Student: A tyrosine on one of the target's helices sits in the middle of this site. The target is a DUF3223 domain-containing protein from Pseudomonadota, and the binder is a nanobody, numbered sequentially along its chain.

Target: MAKKVTVKSGTVYTTLGAAQAYFDALREGTAIEGKLSDPDRSDVLDIYHRYCQLDSWAGEVKDTVDVVAVWDNRQRGRGQYAQTKTFAVVSESGERSIFSIGKALAKIAV

Starting nanobody: DVQLQASGGGSVQAGGSLRLSCVASQNLDDFYAEGWYRQVPGSQRERVALIVNGDTLYAGSVEGRFTISRDNAKNSIYLQMNNLKPEDSAVYYCRAMGFGMYWGQGTQVTVSS

The two are predicted to dock like this:
């Protein structure tokens, strides 16, 4: 039985794969330092907080108001670096937290 | 520079049908997702229907009544709207996502009771 993803805007992604494809397209279509607009902004914030609650993540940024696309300059084994585009939530105070939208979707799917 | 041109809006009585069209300035295979959104003045834009990876997805309020489709030969995305209700009245915007995010200018749908 395929798990579904429901988001705050009321959209039901009938499979995890459909949700991942949509939010992948959203991420790749968002300019670096570009902010999401509603309904995407509120959906991604909802996904982030649900993911943090399910994973008991102590580093959860509270009072989030925006989502931006940023470069994640993580090291790729053997000392190499690659830039990947990712989402960061942004608090009212400007605190940012990068998270994996794909892992978040997988965690909240039911 | 991608352009989306939406059309097909109009006024209909409740229970009626309309078909919205959105013509893209380039091949639809260049996009990863396409969709229709709607907005009532004073409210946030609502996602109505999506095509993603060949899958079609709908808002619960329109499922069974609306159908999204593509015609690659015409670079067009359609929204067939059946059994229209007054609460479906809004400006409808098409959207495509690929290397960037692109919106049509919107087309008004008005459903009277």
């Amino acid at each position: 039985m395929a798990k579904k993803v429901t988001v705050k805007s009321g959209t039901v992604y009938t499979t995890l794969g459909a949700a991942q494809a949509y939010f992948d397209a959203l991420r790749e279509g968002t300019a670096i330092e570009g902010k999401l607009s509603d309904p995407d902004r509120s959906d991604v914030l909802d996904i982030y907080h649900r993911y943090c609650q399910l994973d008991s993540w102590a580093g959860e940024v509270k009072d989030t108001v925006d989502v931006v696309a940023v470069w994640d300059n993580r090291q790729r084994g053997r000392g190499q670096y690659a830039q990947t585009k990712t989402f960061a939530v942004v608090s009212e105070s400007g605190e940012r937290s990068i998270f994996s939208i794909g892992k978040a979707l997988a965690k909240i799917a039911v | 520079d991608v352009q989306l041109q939406a059309s097909g809006g109009g006024s209909v009585q409740a229970g009626g049908s309309l078909r919205l069209s959105c013509v893209a300035s380039q091949n639809l295979d260049d996009f990863y997702a396409e969709g229709w959104y709607r907005q009532v003045p004073g409210s946030q834009r609502e996602r109505v229907a999506l095509i993603v990876n060949g899958d079609t997805l709908y808002a619960g309020s329109v499922e069974g009544r609306f159908t999204i489709s593509r015609d690659n030969a015409k670079n067009s995305i359609y929204l067939q709207m059946n059994n229209l209700k007054p609460e479906d009245s809004a400006v409808y915007y098409c959207r495509a996502m690929g290397f960037g995010m692109y919106w049509g200018q919107g087309t008004q749908v008005t459903v009277s009771s």

What surrounds that tyrosine?

Tutor: The target's Tyr22 shares its helix with Ala18, Ala21, Ala25 and Leu26. Nearby are Tyr13 on a strand and the acidic Asp40 and Asp43. The starting binder meets Tyr22 with Leu50, Val52 and Met97, and hydrogen bonds to it through Tyr37, Arg47 and Arg95. Both arginines also form salt bridges to the acidic patch. All structures and binding effects here are model predictions, and experiments could show otherwise.

Student: Each variant is compared with the incumbent, the best design so far. What happens with L50F, N53R and L57R in CDR2, plus G98L in CDR3?

Tutor: Predicted binding is much weaker. The binder's Leu50, Asn53 and Leu57 lie against the target's Tyr22, Ala21 and Tyr13 respectively, while Gly98 skims Glu28 and Gly29. The variant cannot be placed reliably. Added bulk and charge may disrupt the fit, but no single change can be blamed.

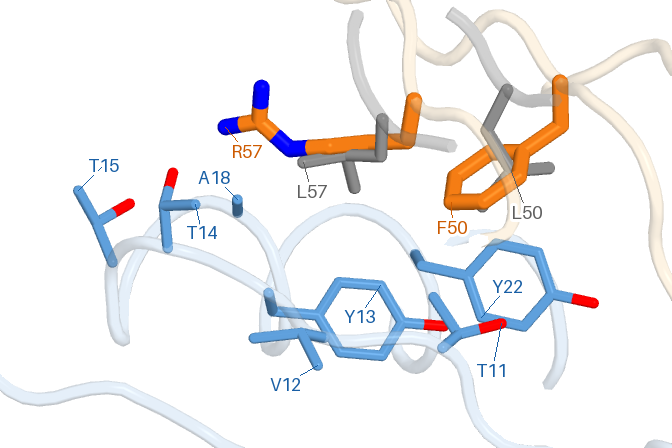
L57R and L50F near target Tyr13, Ala18 and Tyr22, with old side chains gray, new ones orange and target residues blue. Dashes in these pictures mark polar contacts in a single prediction; the text counts only contacts that most of the models share.

Student: And L50V with R95H, F99T and M101S in CDR3?

Tutor: This is also expected to be a much weaker binder, with no dependable pose. Histidine is shorter than Arg95 and mostly uncharged, so it probably cannot keep the salt bridge to target Asp40. The other changes shrink side chains beside target Tyr22, Gly29 and Thr30 and could contribute too.

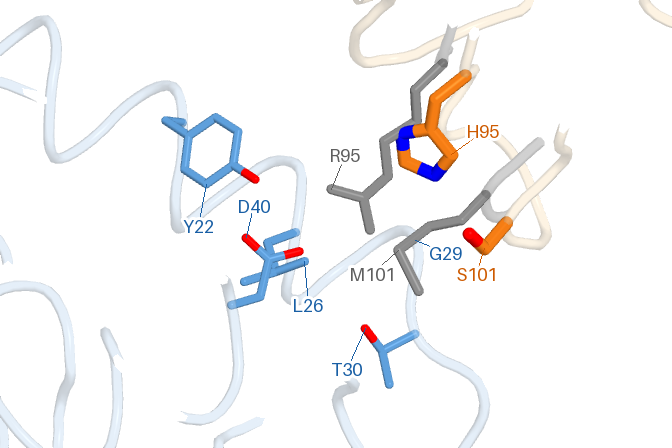
M101S and R95H near target Tyr22, Gly29, Thr30 and Asp40.

Student: What does D29T do in CDR1?

Tutor: Predicted binding is stronger, and this variant becomes the incumbent. Neither aspartate nor threonine at binder position 29 makes lasting contact with the target, so the contacts don't explain the gain.

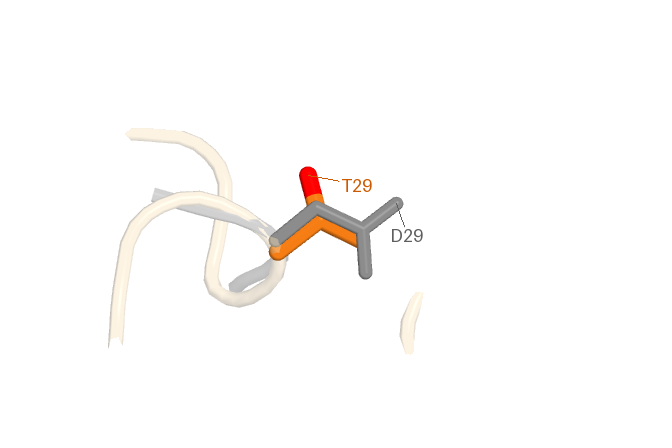
D29T, with no target residue close enough to be drawn.

Student: How about Y32D and A33P, in the same loop?

Tutor: Predicted binding is about the same, so neither is kept. The binder's Asp32 only grazes target Ala25, as the tyrosine does. Pro33 rests more fully on Tyr22 and Ala25 than alanine, and binder Val52 reaches Ala18, without a net benefit.

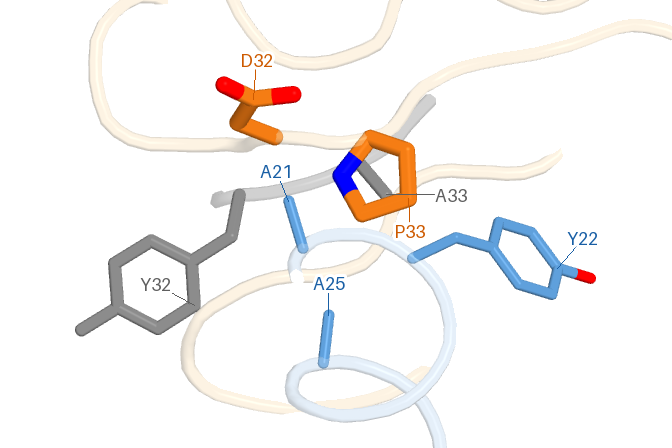
A33P and Y32D beside target Ala21, Tyr22 and Ala25.

Student: What about Y32K with F99P?

Tutor: The variant is expected to be a stronger binder, and both changes carry forward. Binder positions 32 and 99 brush target Ala25 and Glu28 respectively, before and after. Proline might stiffen CDR3 in a useful shape, but the contacts offer no explanation, and the two effects can't be separated.

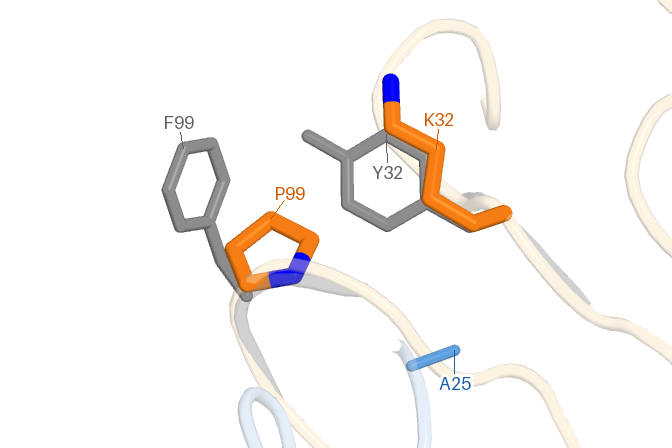
F99P and Y32K, with target Ala25.

Student: Now take A33S, L57F, M97I and M101I, spread over all three CDRs.

Tutor: Predicted binding is stronger, making this the incumbent. The binder's Ser33 settles against target Tyr22, which alanine hardly reaches. Phe57 keeps Tyr13 and trades Thr14 for Ala18. Ile97 covers Tyr22, Ala25 and Leu26 as methionine does, and Ile101 stays on Gly29, though the backbone hydrogen bond there goes.

Elsewhere, binder Lys32 gains contact with Ala25 and Leu50 with Tyr13, while Tyr37 loses its hydrogen bond to Tyr22 and Asn53 eases off Ala21. An aromatic ring and less flexible hydrophobic side chains plausibly suit this surface, but the credit belongs to the set.

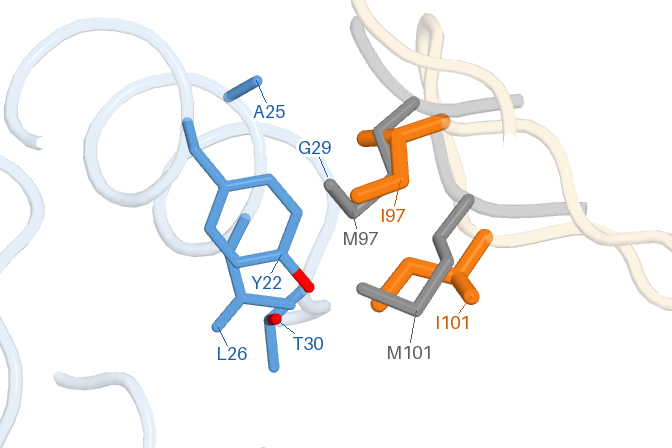
M97I and M101I by target Tyr22, Ala25, Leu26 and Gly29.

Student: What if I97P goes into CDR3?

Tutor: That makes predicted binding much weaker. The binder's Ile97 spans target Tyr22, Ala25 and Leu26, whereas proline just skims Ala25. Binder Lys32 also loses its hold on Ala25, and Tyr37 regaining its hydrogen bond to Tyr22 doesn't compensate. Proline probably reaches too little of the hydrophobic patch and may distort the backbone.

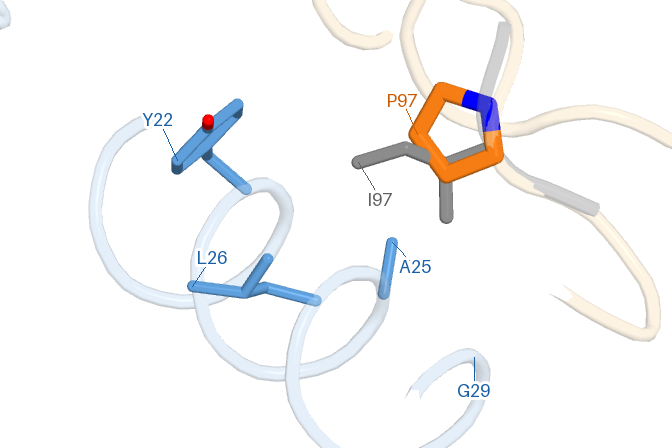
I97P facing target Tyr22, Ala25 and Leu26.

Student: And R95N with I101Y?

Tutor: This variant is expected to be a weaker binder. The binder's Arg95 hydrogen bonds to target Tyr22 and pairs with Asp40, while asparagine makes no steady contact. Tyr101 leaves Gly29 to lie on Leu26 and hydrogen bond to Asp40. That neutral bond seems a poor substitute for a salt bridge, though the changes come together.

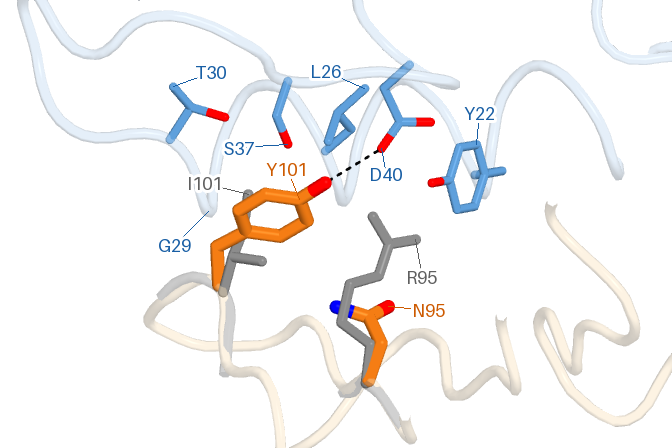
I101Y and R95N near target Tyr22, Leu26 and Asp40.

Student: How do D55E and F57W fare in CDR2?

Tutor: Predicted binding is essentially unchanged, and the incumbent stays. The binder's Asp55 hardly touches target Ala18, but the longer Glu55 lies against it and hydrogen bonds to Thr14. Trp57 leaves Tyr13 and Ala18 for Gly10, Thr11 and Val12, bonding to the Gly10 backbone. Binder Arg47 loses its hydrogen bond to Ser9. The gains and losses may simply cancel.

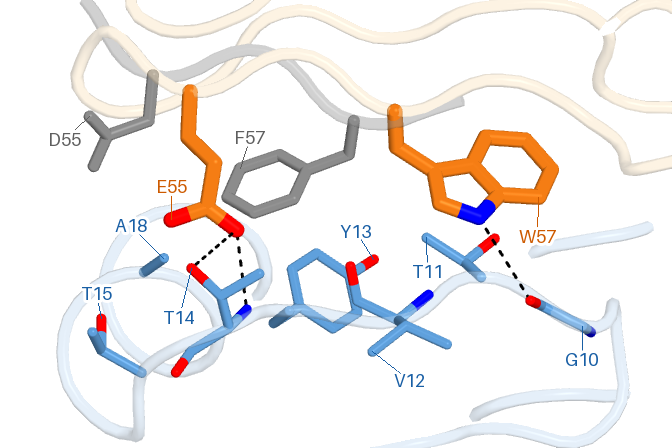
F57W and D55E along target Gly10 to Thr15, with Ala18.

Student: What about V52T, F57L, R95S and I97V together?

Tutor: Predicted binding is weaker. The binder's Thr52 keeps target Tyr22 but loses Ala21, Leu57 keeps Tyr13 but loses Ala18, and Val97 retains only Ala25. Ser95 loses the bonds to Tyr22 and Asp40. New contacts from binder Asn53 to Ala21 and Ile101 to Leu26 don't offset this broad retreat, whose cost can't be assigned to one change.

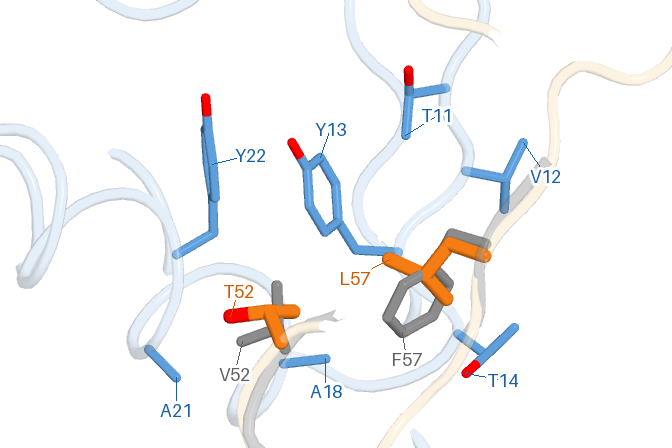
F57L and V52T near target Tyr13, Ala18, Ala21 and Tyr22.

Student: What does L50F do alone?

Tutor: It leaves predicted binding about level and isn't adopted. Like leucine, the binder's Phe50 contacts target Tyr13 and Tyr22, and it adds Thr11. Binder Arg47 loses its hydrogen bond to Thr11, while Gln44 gains one to Asp38. The ring is tolerated here, which suggests it wasn't the sole problem in the first variant.

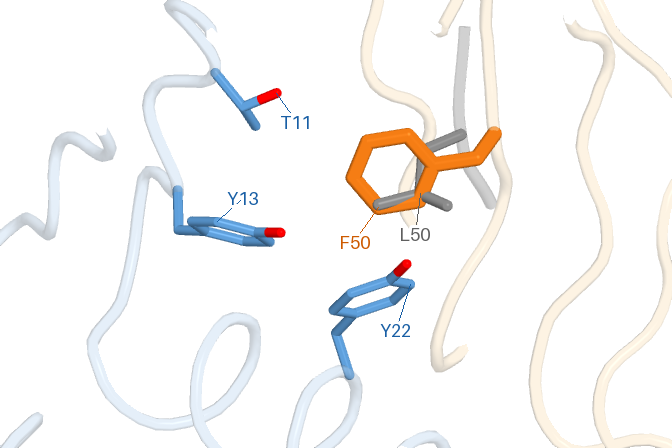
L50F among target Thr11, Tyr13 and Tyr22.

Student: And N53G, also in CDR2?

Tutor: There is no real difference in predicted binding, so the asparagine stays. The binder's Asn53 only brushes target Ala21, and glycine makes no lasting contact. That side chain apparently contributes little.

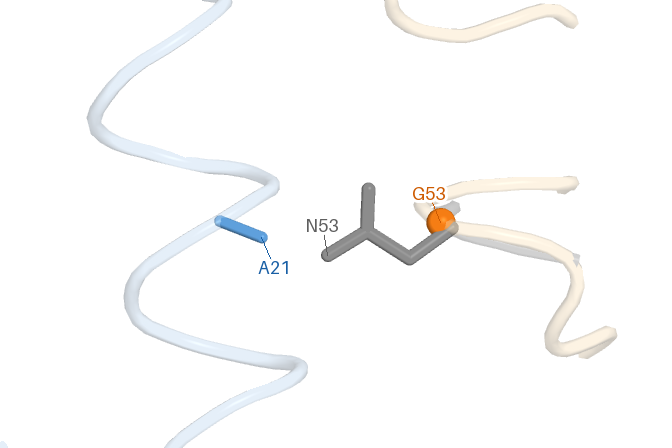
N53G beside target Ala21.

Student: What comes of S33G, R95G, G98D and G100L?

Tutor: The variant is expected to be a much weaker binder, and its position on the target is uncertain. It removes the binder's Ser33 and Arg95 side chains from target Tyr22, along with the salt bridge to Asp40. It also replaces two glycines near target Gly29, which might strain CDR3. Any of these could matter.

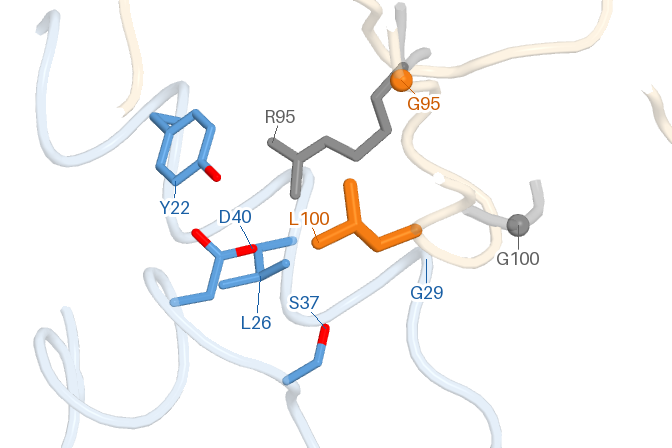
R95G and G100L near target Tyr22, Leu26, Gly29 and Asp40.

Student: How about S33T, N53H, I97R and I101P?

Tutor: Again predicted binding is much weaker, with no trustworthy pose. The binder's Arg97 would bring a charge where isoleucine meets target Tyr22, Ala25 and Leu26, and Pro101 would constrain the backbone beside Gly29. Those are plausible causes, but the larger side chains at 33 and 53 can't be ruled out.

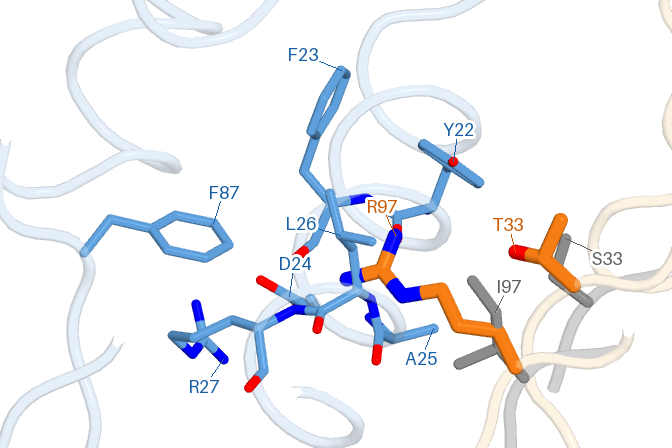
I97R and S33T, with the variant laid onto the earlier design's pose, near target Tyr22, Ala25 and Leu26.

Student: What does F57D do by itself?

Tutor: Predicted binding is weaker. The binder's Phe57 lies against target Tyr13 and Ala18, whereas aspartate only grazes Val12 and Tyr13. A new hydrogen bond from binder Gln44 to Asp38 doesn't make up for it. A short, charged side chain seems ill suited to covering this nonpolar spot.

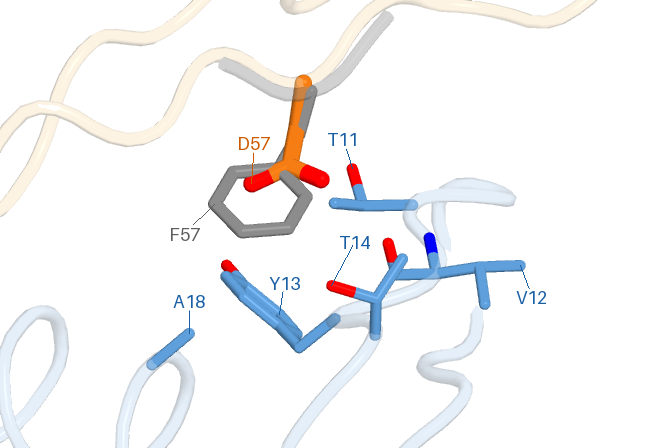
F57D near target Val12, Tyr13 and Ala18.

Student: And S33W in CDR1?

Tutor: That is expected to be a much weaker binder. The binder's Ser33 sits against target Tyr22, but tryptophan merely skims Ala25, and binder Ile97 loses Tyr22 too. Alanine, proline and serine are all accommodated here, so the large ring probably lacks room and displaces its neighbor.

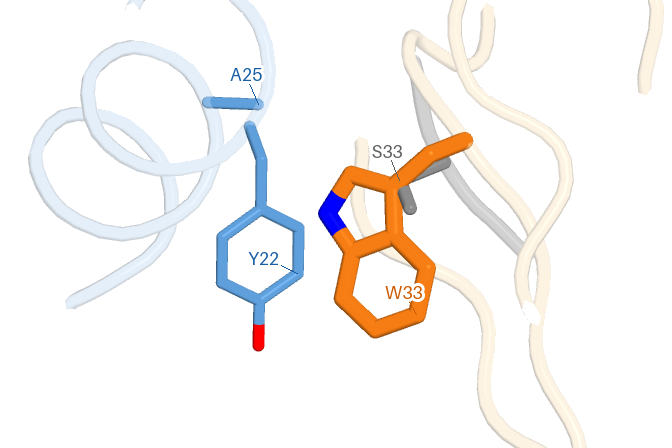
S33W beside target Tyr22 and Ala25.

Student: What happens with R95Y alone?

Tutor: Predicted binding is weaker. The binder's Tyr95 makes only glancing contact with target Tyr22, losing arginine's hydrogen bond to it and the salt bridge to Asp40. Binder Arg47 also loses its bond to Ser9. This isolates position 95 and suggests that it needs arginine's reach and positive charge, consistent with every other replacement there.

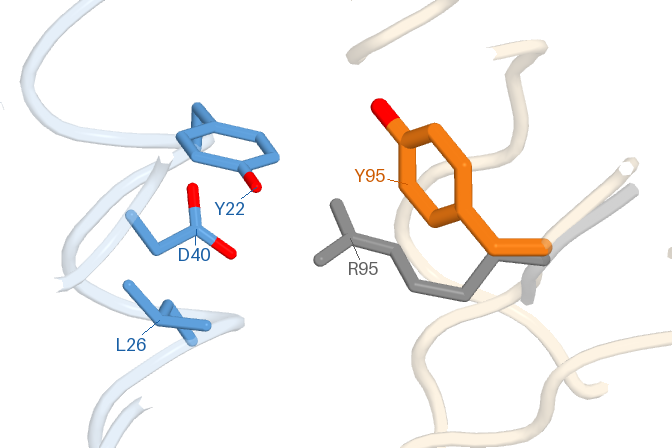
R95Y near target Tyr22, Leu26 and Asp40.

Student: And S33D with G100D?

Tutor: The pair is expected to give a weaker binder. The binder's Asp33 still touches target Tyr22, and Asp100 grazes Gly29 as glycine does, but binder Ile97 loses Tyr22. A charge beside that ring may disturb the packing, although either aspartate could be responsible.

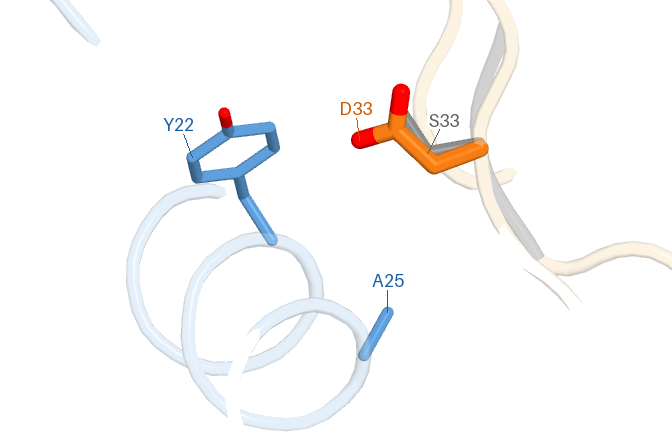
S33D beside target Tyr22 and Ala25.

Student: Which design is best overall?

Tutor: The incumbent carrying D29T, Y32K, A33S, L57F, M97I, F99P and M101I. Its predicted binding is much stronger than the starting design's, and its interface is modelled with confidence.

Final nanobody: DVQLQASGGGSVQAGGSLRLSCVASQNLTDFKSEGWYRQVPGSQRERVALIVNGDTFYAGSVEGRFTISRDNAKNSIYLQMNNLKPEDSAVYYCRAIGPGIYWGQGTQVTVSS

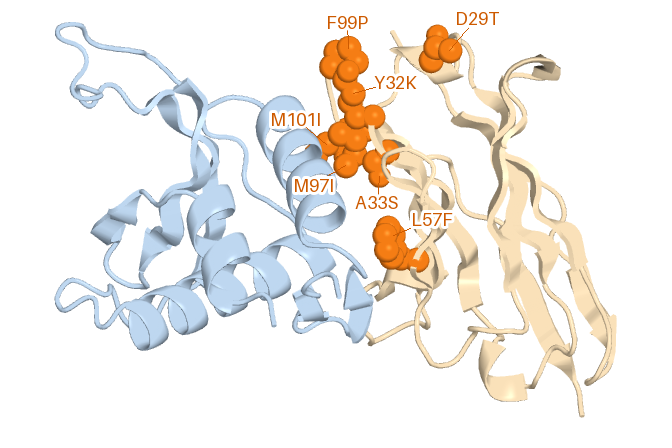
The final complex, with the target pale blue, the binder pale orange and side chains that differ from the start as orange spheres.

Student: So what does this target want from a binder?

Tutor: The predictions favor enclosing the target's Tyr22 with hydrophobic side chains and arginines. Binder Arg95 links Tyr22 to Asp40. Framework Arg47 bonds to Ser9, Thr11 and Tyr22 and pairs with Asp40 and Asp43, though no variant tests its importance.

They also favor a hydrophobic residue such as isoleucine at binder position 97, long enough to cover target Tyr22, Ala25 and Leu26, and a large nonpolar one such as phenylalanine at 57, over Tyr13 and Ala18. Position 33 is best small and uncharged, and 50 accepts leucine or phenylalanine. Binder Val52 and Ile101 complete the cover over target Ala21 and Gly29, while 53 needs no side chain.

The predictions argue against replacing Arg95 or putting proline at 97, tryptophan at 33 or aspartate at 57. With less certainty, they also discourage charges at 33 and 97.